User: A lone tryptophan sits in the site this nanobody is modelled against, on a TIGR04206 family protein from Halobacteria.

Target: MTTPTPPDPSPRSAPAGGTEPSESGPTARRVALAVLLCGVVPWSVQLPPGSLPFFRFAWGGVSLAPVLFVRPLPTYLGLSGSPLLWRWMLASACWLVALGSAALGRVGREDARVTAGLLSLAGAVNASVALSFRPSRLAVPVGSLVLWGVAAWRYRAWRYRTAR

Starting nanobody: QVQLVESGGGLVQAGGSLRLSCAASGRISSDYIFGWFRQAPGKERESVAAIAWYSGTAHYADSVKGRFTISRDNSKNTVYLQMNSLKPEDTAVYYCAATDDPFAPGEYYYDYWGQGTQVTVSS

The two are predicted to dock like this:
């Protein structure tokens, strides 16, 4: 029988047990930054035939043709009043609330399930807007993948902490 | 898919009026934007007016504001361009165009185009 050899992980590991998962300063900052970056990347790339791509963001649209042109989200209220605009605004609102939830991690009040759920919903609603242009054009909801990736990360973080 | 057929073009005296029609066939959802474009010989195609199918909200190029009116009739799936106080510089081929993307307006983002109708304004 081999003698028991204690593991000796030199790093500062094994903090004493924890309460309901709350995330301390550096981790909370990473969560808030990740959620913020979800609002910075393009949410949709549209590929019109014979033209340059159009990019839709949480905050507005960017057209490359014939020149670079930026249109903030609120200006669309005056242009169309489309039902699709409502869904875009809903997805953006879900992302903003998720950012607020992530920011509450600074004071230990983030609920990772709320953050994950809101990002998942934002991704789903964003994908529904992008897919509404079939078959007339290809619109790829690339931002939904980013939103869902961060959502999955936050969900797995919650599961890890509660898997007892 | 949407098909667009323009009508109503022709020859008119300066100061006169003309009404263009664009009949749309196929499925039209509430998210569609319809636009009128024109192209004079030797010039680039330019936007004239646009209308959101859902709200009826209209937008116009500065060169036609106050003279042209875009409208739609949901029961007939038709978009109209009423052109008043016509000038010789309004002479062009007028095109109807449509898109189901209300977020990327502009000539480069319209998917469906009509064949065009000639409007000639004589002095």

Numbering runs sequentially along each chain. How are candidates judged?

Model: Each is compared with the incumbent, the best design so far. Structures and outcomes alike come from computed predictions, with nothing measured at the bench.

User: What does A104R do in CDR3?

Model: It comes out about level in the prediction. Binder Ala104 rests against target Phe54. Arginine keeps that contact and reaches target Pro48, but brings its positive charge near target Arg137. Elsewhere in the binder, Asp100 gains a salt bridge and Tyr109 loses contacts, so gains and losses may cancel. Alanine stays.

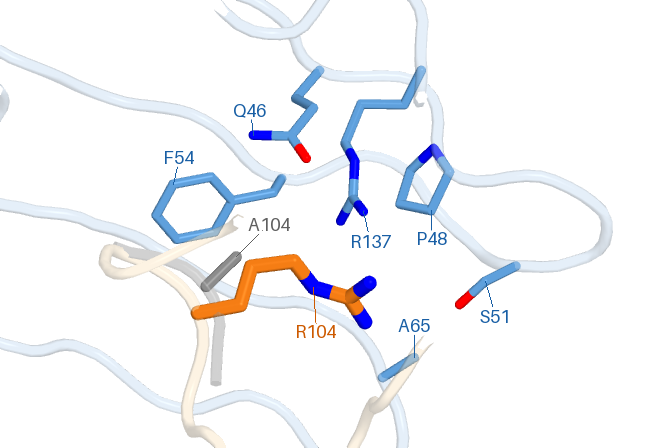
A104R near target Pro48, Phe54 and Arg137, with the old side chain gray, the new one orange and target residues blue. Dashes in these pictures mark polar contacts in a single prediction; the text follows the consensus of the predictions, so the two can differ.

User: And D31Q in CDR1?

Model: The prediction hardly moves. Binder Asp31 hydrogen-bonds to target Ser82 and the backbone of target Leu84. Glutamine loses those bonds but still leans on Leu84, suggesting they are dispensable in this design. The swap is not kept.

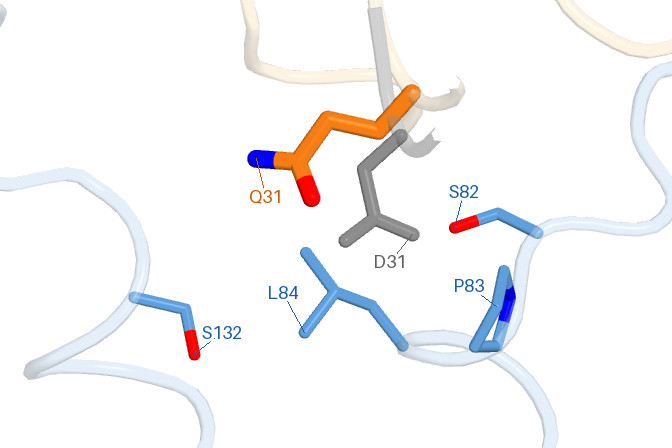
D31Q beside target Ser82, Pro83 and Leu84.

User: How about H59T/Y110W?

Model: This candidate comes out behind. Binder His59 lies against target Gly78 and Leu79, while binder Tyr110 only grazes target Arg137. With both swapped, the nanobody cannot be placed reliably, and neither swap can be blamed alone.

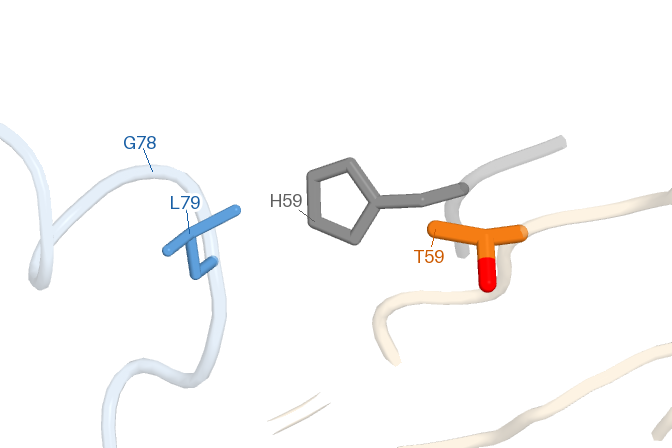
H59T with target Gly78 and Leu79.

User: What about T57I in CDR2?

Model: It comes out ahead and becomes the incumbent. Threonine only brushes target Gly78, whereas isoleucine settles against it. Glycine leaves its backbone exposed, and a larger nonpolar side chain plausibly covers that surface better.

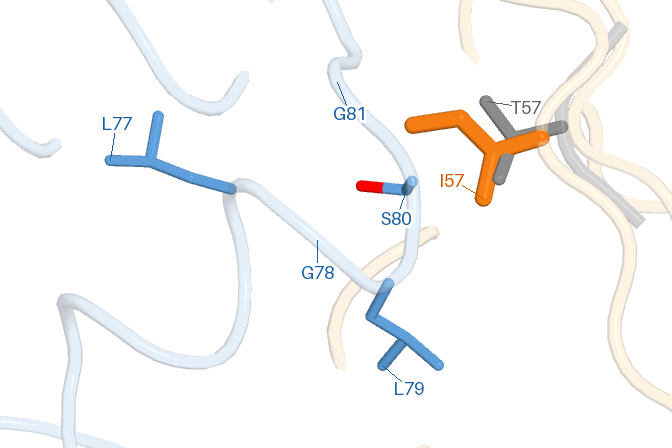
T57I along target Leu77 to Gly81.

User: And D111K in CDR3?

Model: The prediction puts it far behind. Binder Asp111 forms a salt bridge with target Arg137. Lysine probably turns that attraction into repulsion, though the candidate has no dependable placement to inspect.

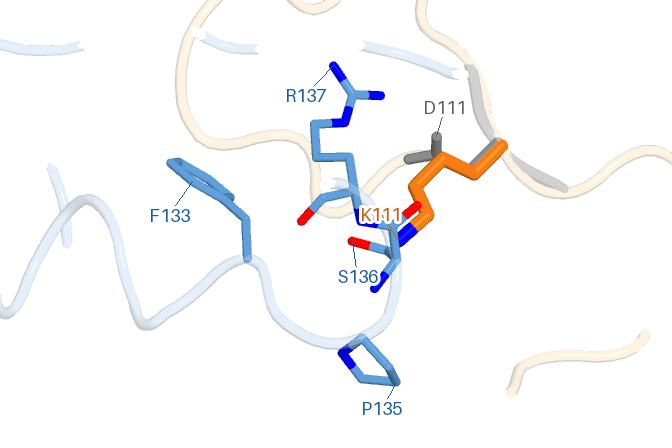
D111K laid onto the incumbent's pose, near target Phe133, Ser136 and Arg137.

User: What happens with S30D/F103L?

Model: The pair comes out ahead, and both swaps carry forward. Binder position 30 touches target Pro83 before and after. Binder Leu103 stays in the hydrophobic pocket of target Phe54, Tyr76, Leu85, Phe133 and the site's tryptophan, Trp88. It gives up phenylalanine's contacts with target Arg56 and Leu84 and a backbone hydrogen bond to Tyr76, while binder Tyr109 gains a bond to target Ser51. Leucine may fit more easily, but neither swap can take sole credit.

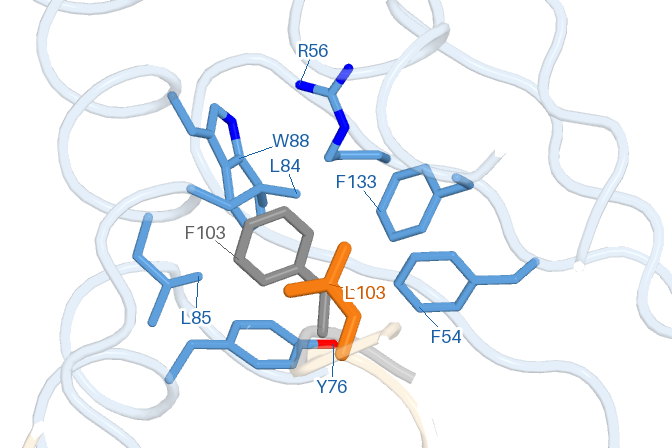
F103L among target Phe54, Tyr76, Leu85, Trp88 and Phe133.

User: And S55G/I57T?

Model: That falls far behind. Glycine removes binder Ser55's hydrogen bond to the backbone of target Ser80. Threonine trades isoleucine's contact, now with Ser80, for a bond to the backbone of target Gly78. Binder Asp30 and Tyr54 also leave target Pro83. Undoing the earlier gain may contribute, but the swaps' shares are unclear.

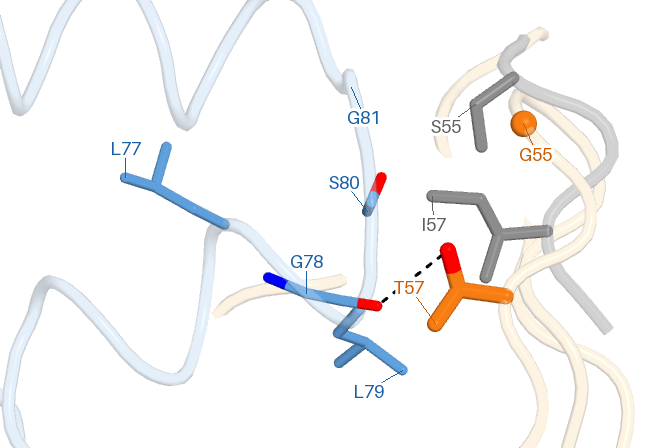
S55G/I57T along target Leu77 to Gly81.

User: How does P105F fare?

Model: It ends up far behind. Binder Pro105 skims target Phe69 and Arg71, and phenylalanine presses against both. However, binder Leu103 loses target Phe54, and binder Tyr109 loses target Ser51. Proline's rigidity may shape CDR3 in a way that added contact cannot replace.

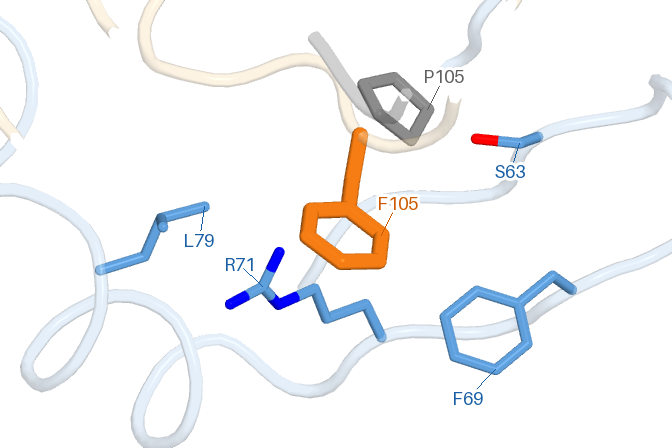
P105F near target Ser63, Phe69 and Arg71.

User: What about D31N?

Model: This one comes out far behind in the prediction. Asparagine still touches target Leu84, but hydrogen-bonds to target Ser82 instead of the Leu84 backbone. Glutamine also lost that backbone bond and the negative charge, at no evident cost in the starting design, so these contacts do not fully explain the drop.

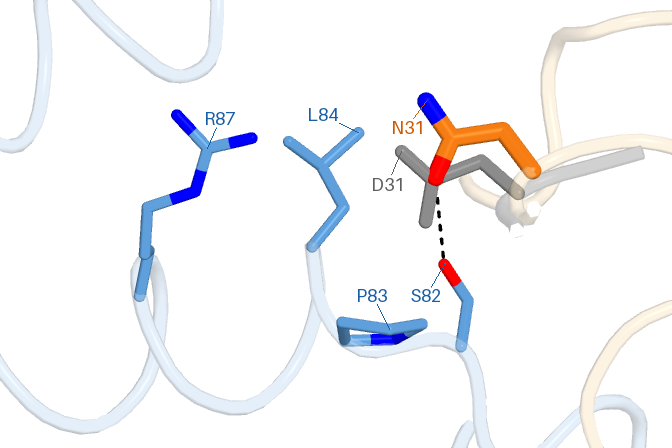
D31N beside target Ser82, Leu84 and Arg87.

User: And I57M?

Model: Methionine comes out behind. It lies against target Leu79, whereas isoleucine meets target Ser80, and binder Tyr109 loses its bond to target Ser51. Since threonine also trails isoleucine, the position seems to prefer a side chain both branched and nonpolar.

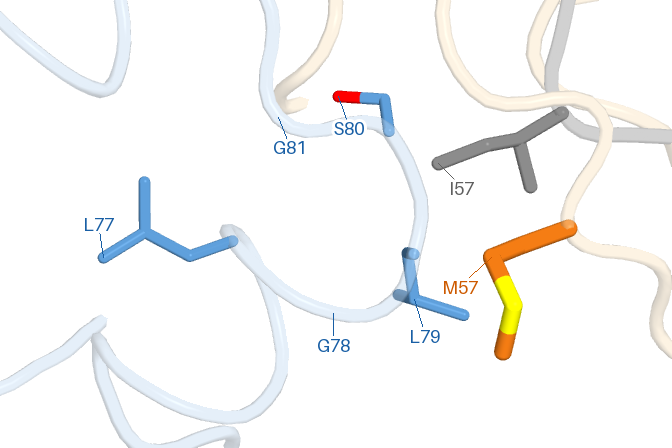
I57M with target Gly78, Leu79 and Ser80.

User: What does A104R do on the present incumbent?

Model: Again it is roughly a tie, so alanine remains. Here alanine just grazes target Arg137. Arginine gains contact with target Phe54 but sits close to Arg137, whose like charge may offset the benefit.

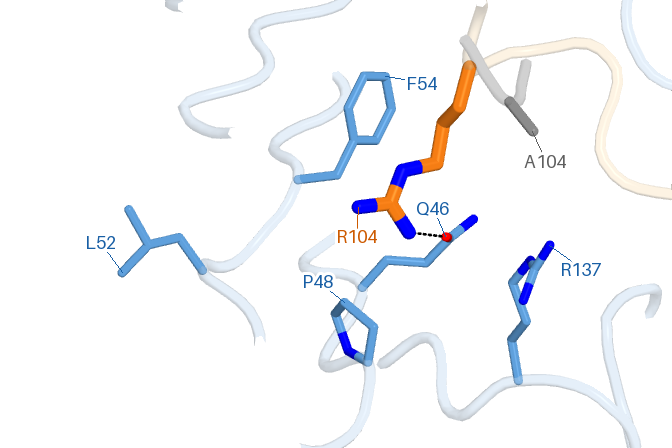
A104R near target Pro48, Phe54 and Arg137.

User: How about H59L?

Model: It lands far behind. Binder His59 touches target Leu79 and hydrogen-bonds to its backbone. Leucine covers target Gly78 and Leu79, but its side chain cannot make that bond, and binder Asp31 and Ser55 lose their bonds to the target backbone too. Histidine may help align this side of the interface.

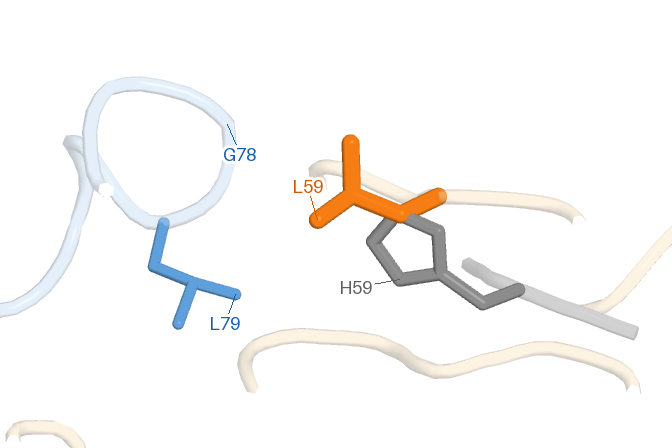
H59L beside target Gly78 and Leu79.

User: And L103I?

Model: The two come out about even, and leucine stays. Isoleucine occupies the same pocket, losing target Phe133 while gaining target Arg56, Leu84 and a backbone hydrogen bond to Tyr76. The pocket appears to tolerate different hydrophobic shapes.

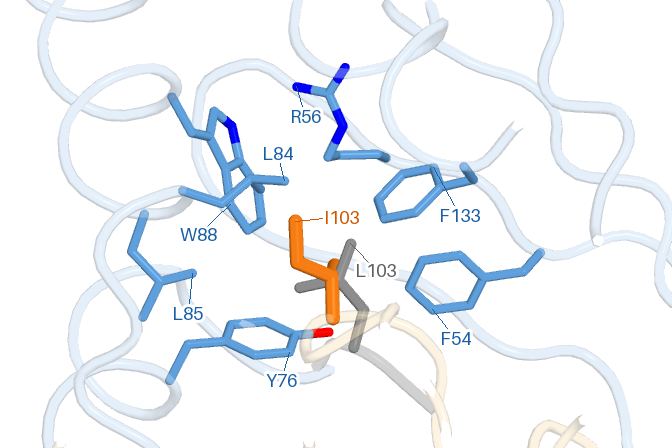
L103I among target Phe54, Arg56, Tyr76, Trp88 and Phe133.

User: What comes of D31I/S55Q?

Model: The candidate trails far behind. Binder Asp31 and Ser55 bond to the backbones of target Leu84 and Ser80, respectively. Isoleucine's side chain cannot do so, and glutamine may be too long. No trustworthy pose emerges, however, and the effects cannot be separated.

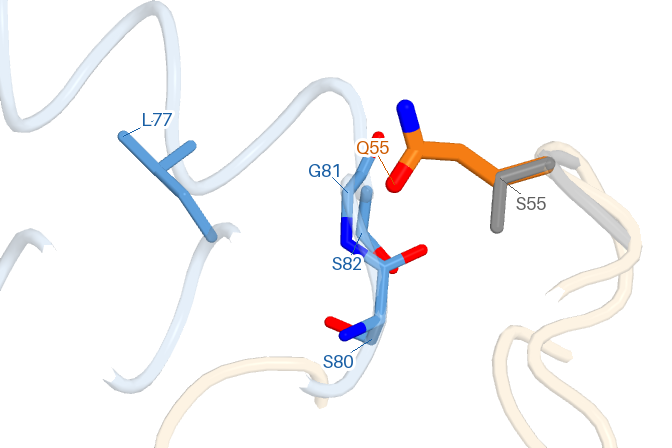
S55Q laid onto the incumbent's pose, near target Ser80, Gly81 and Ser82.

User: And D101Y?

Model: The prediction leaves it far behind. Binder Asp101 hydrogen-bonds to target Gln46, touches target Phe133 and forms a salt bridge with target Arg137. With tyrosine, the nanobody's placement becomes uncertain. A bulky neutral ring probably cannot stand in for that compact charged group.

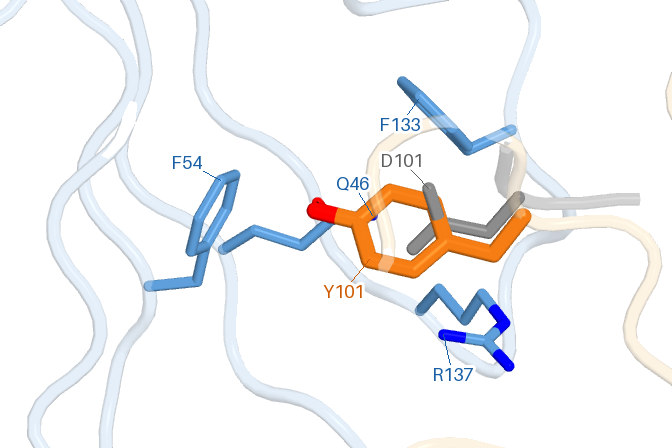
D101Y with target Gln46, Phe133 and Arg137.

User: What about Y54L?

Model: Leucine comes out far behind. Binder Tyr54 rests on target Pro83, a common pairing of aromatic ring and proline, while leucine scarcely reaches target Gly81. Binder Asp30 also loses Pro83, and binder Asp31 and Ser55 lose their bonds to the target backbone, so the ring may brace both CDR1 and CDR2.

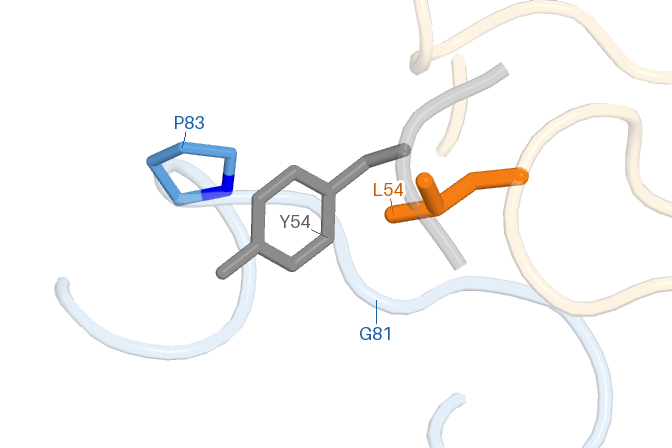
Y54L near target Gly81 and Pro83.

User: And E107P?

Model: It comes out ahead in the prediction and is kept. Neither glutamate nor proline makes lasting contact with the target, so contacts do not explain the gain. Proline might stiffen CDR3 in a useful shape.

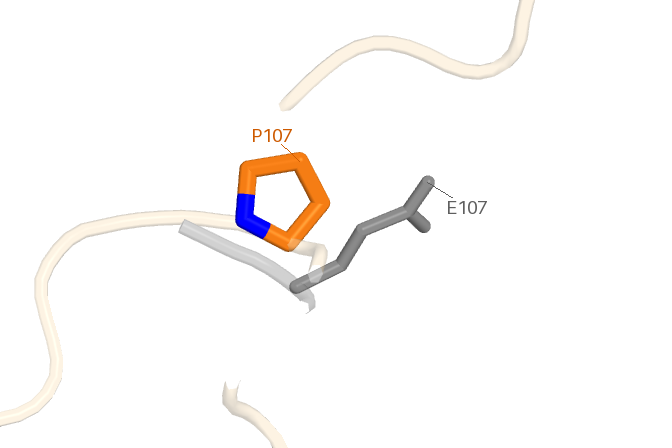
E107P, with no target residue close enough to draw.

User: Which design is best overall?

Model: The one carrying S30D/T57I/F103L/E107P. It comes out far ahead of the start, with moderate confidence in its predicted interface.

Final nanobody: QVQLVESGGGLVQAGGSLRLSCAASGRISDDYIFGWFRQAPGKERESVAAIAWYSGIAHYADSVKGRFTISRDNSKNTVYLQMNSLKPEDTAVYYCAATDDPLAPGPYYYDYWGQGTQVTVSS

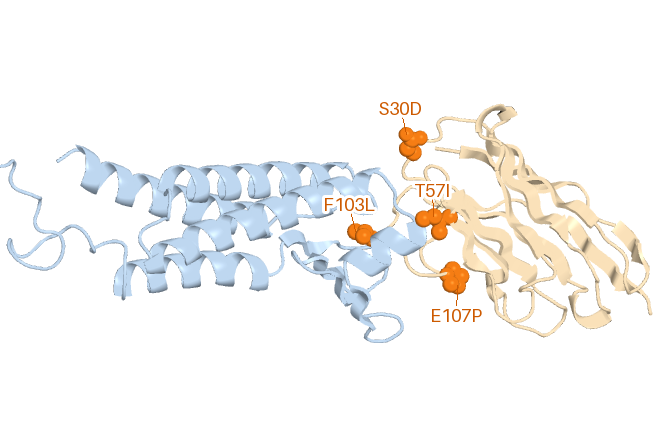
The final complex, with the target pale blue, the binder pale orange and side chains that differ from the start as orange spheres.

User: What does this target want from a binder?

Model: In CDR3, the predictions favor leucine or isoleucine at 103 for the pocket around target Trp88. They also favor acidic side chains facing the target's arginines: in the final design, binder Asp101 and Asp111 pair with target Arg137, and binder Asp100 and Asp111 with target Arg134. Prolines at binder 105 and 107 are preferred, possibly for loop shape.

Along target Gly78 to Leu84, they favor the binder's aromatic Tyr54 and branched, nonpolar Ile57, with its Asp31, Ser55 and His59 hydrogen-bonding to the target backbone. The binder swaps they argue against are a positive charge at 111, bulky rings at 101 or 105, leucine at 54 or 59, methionine at 57 and asparagine at 31.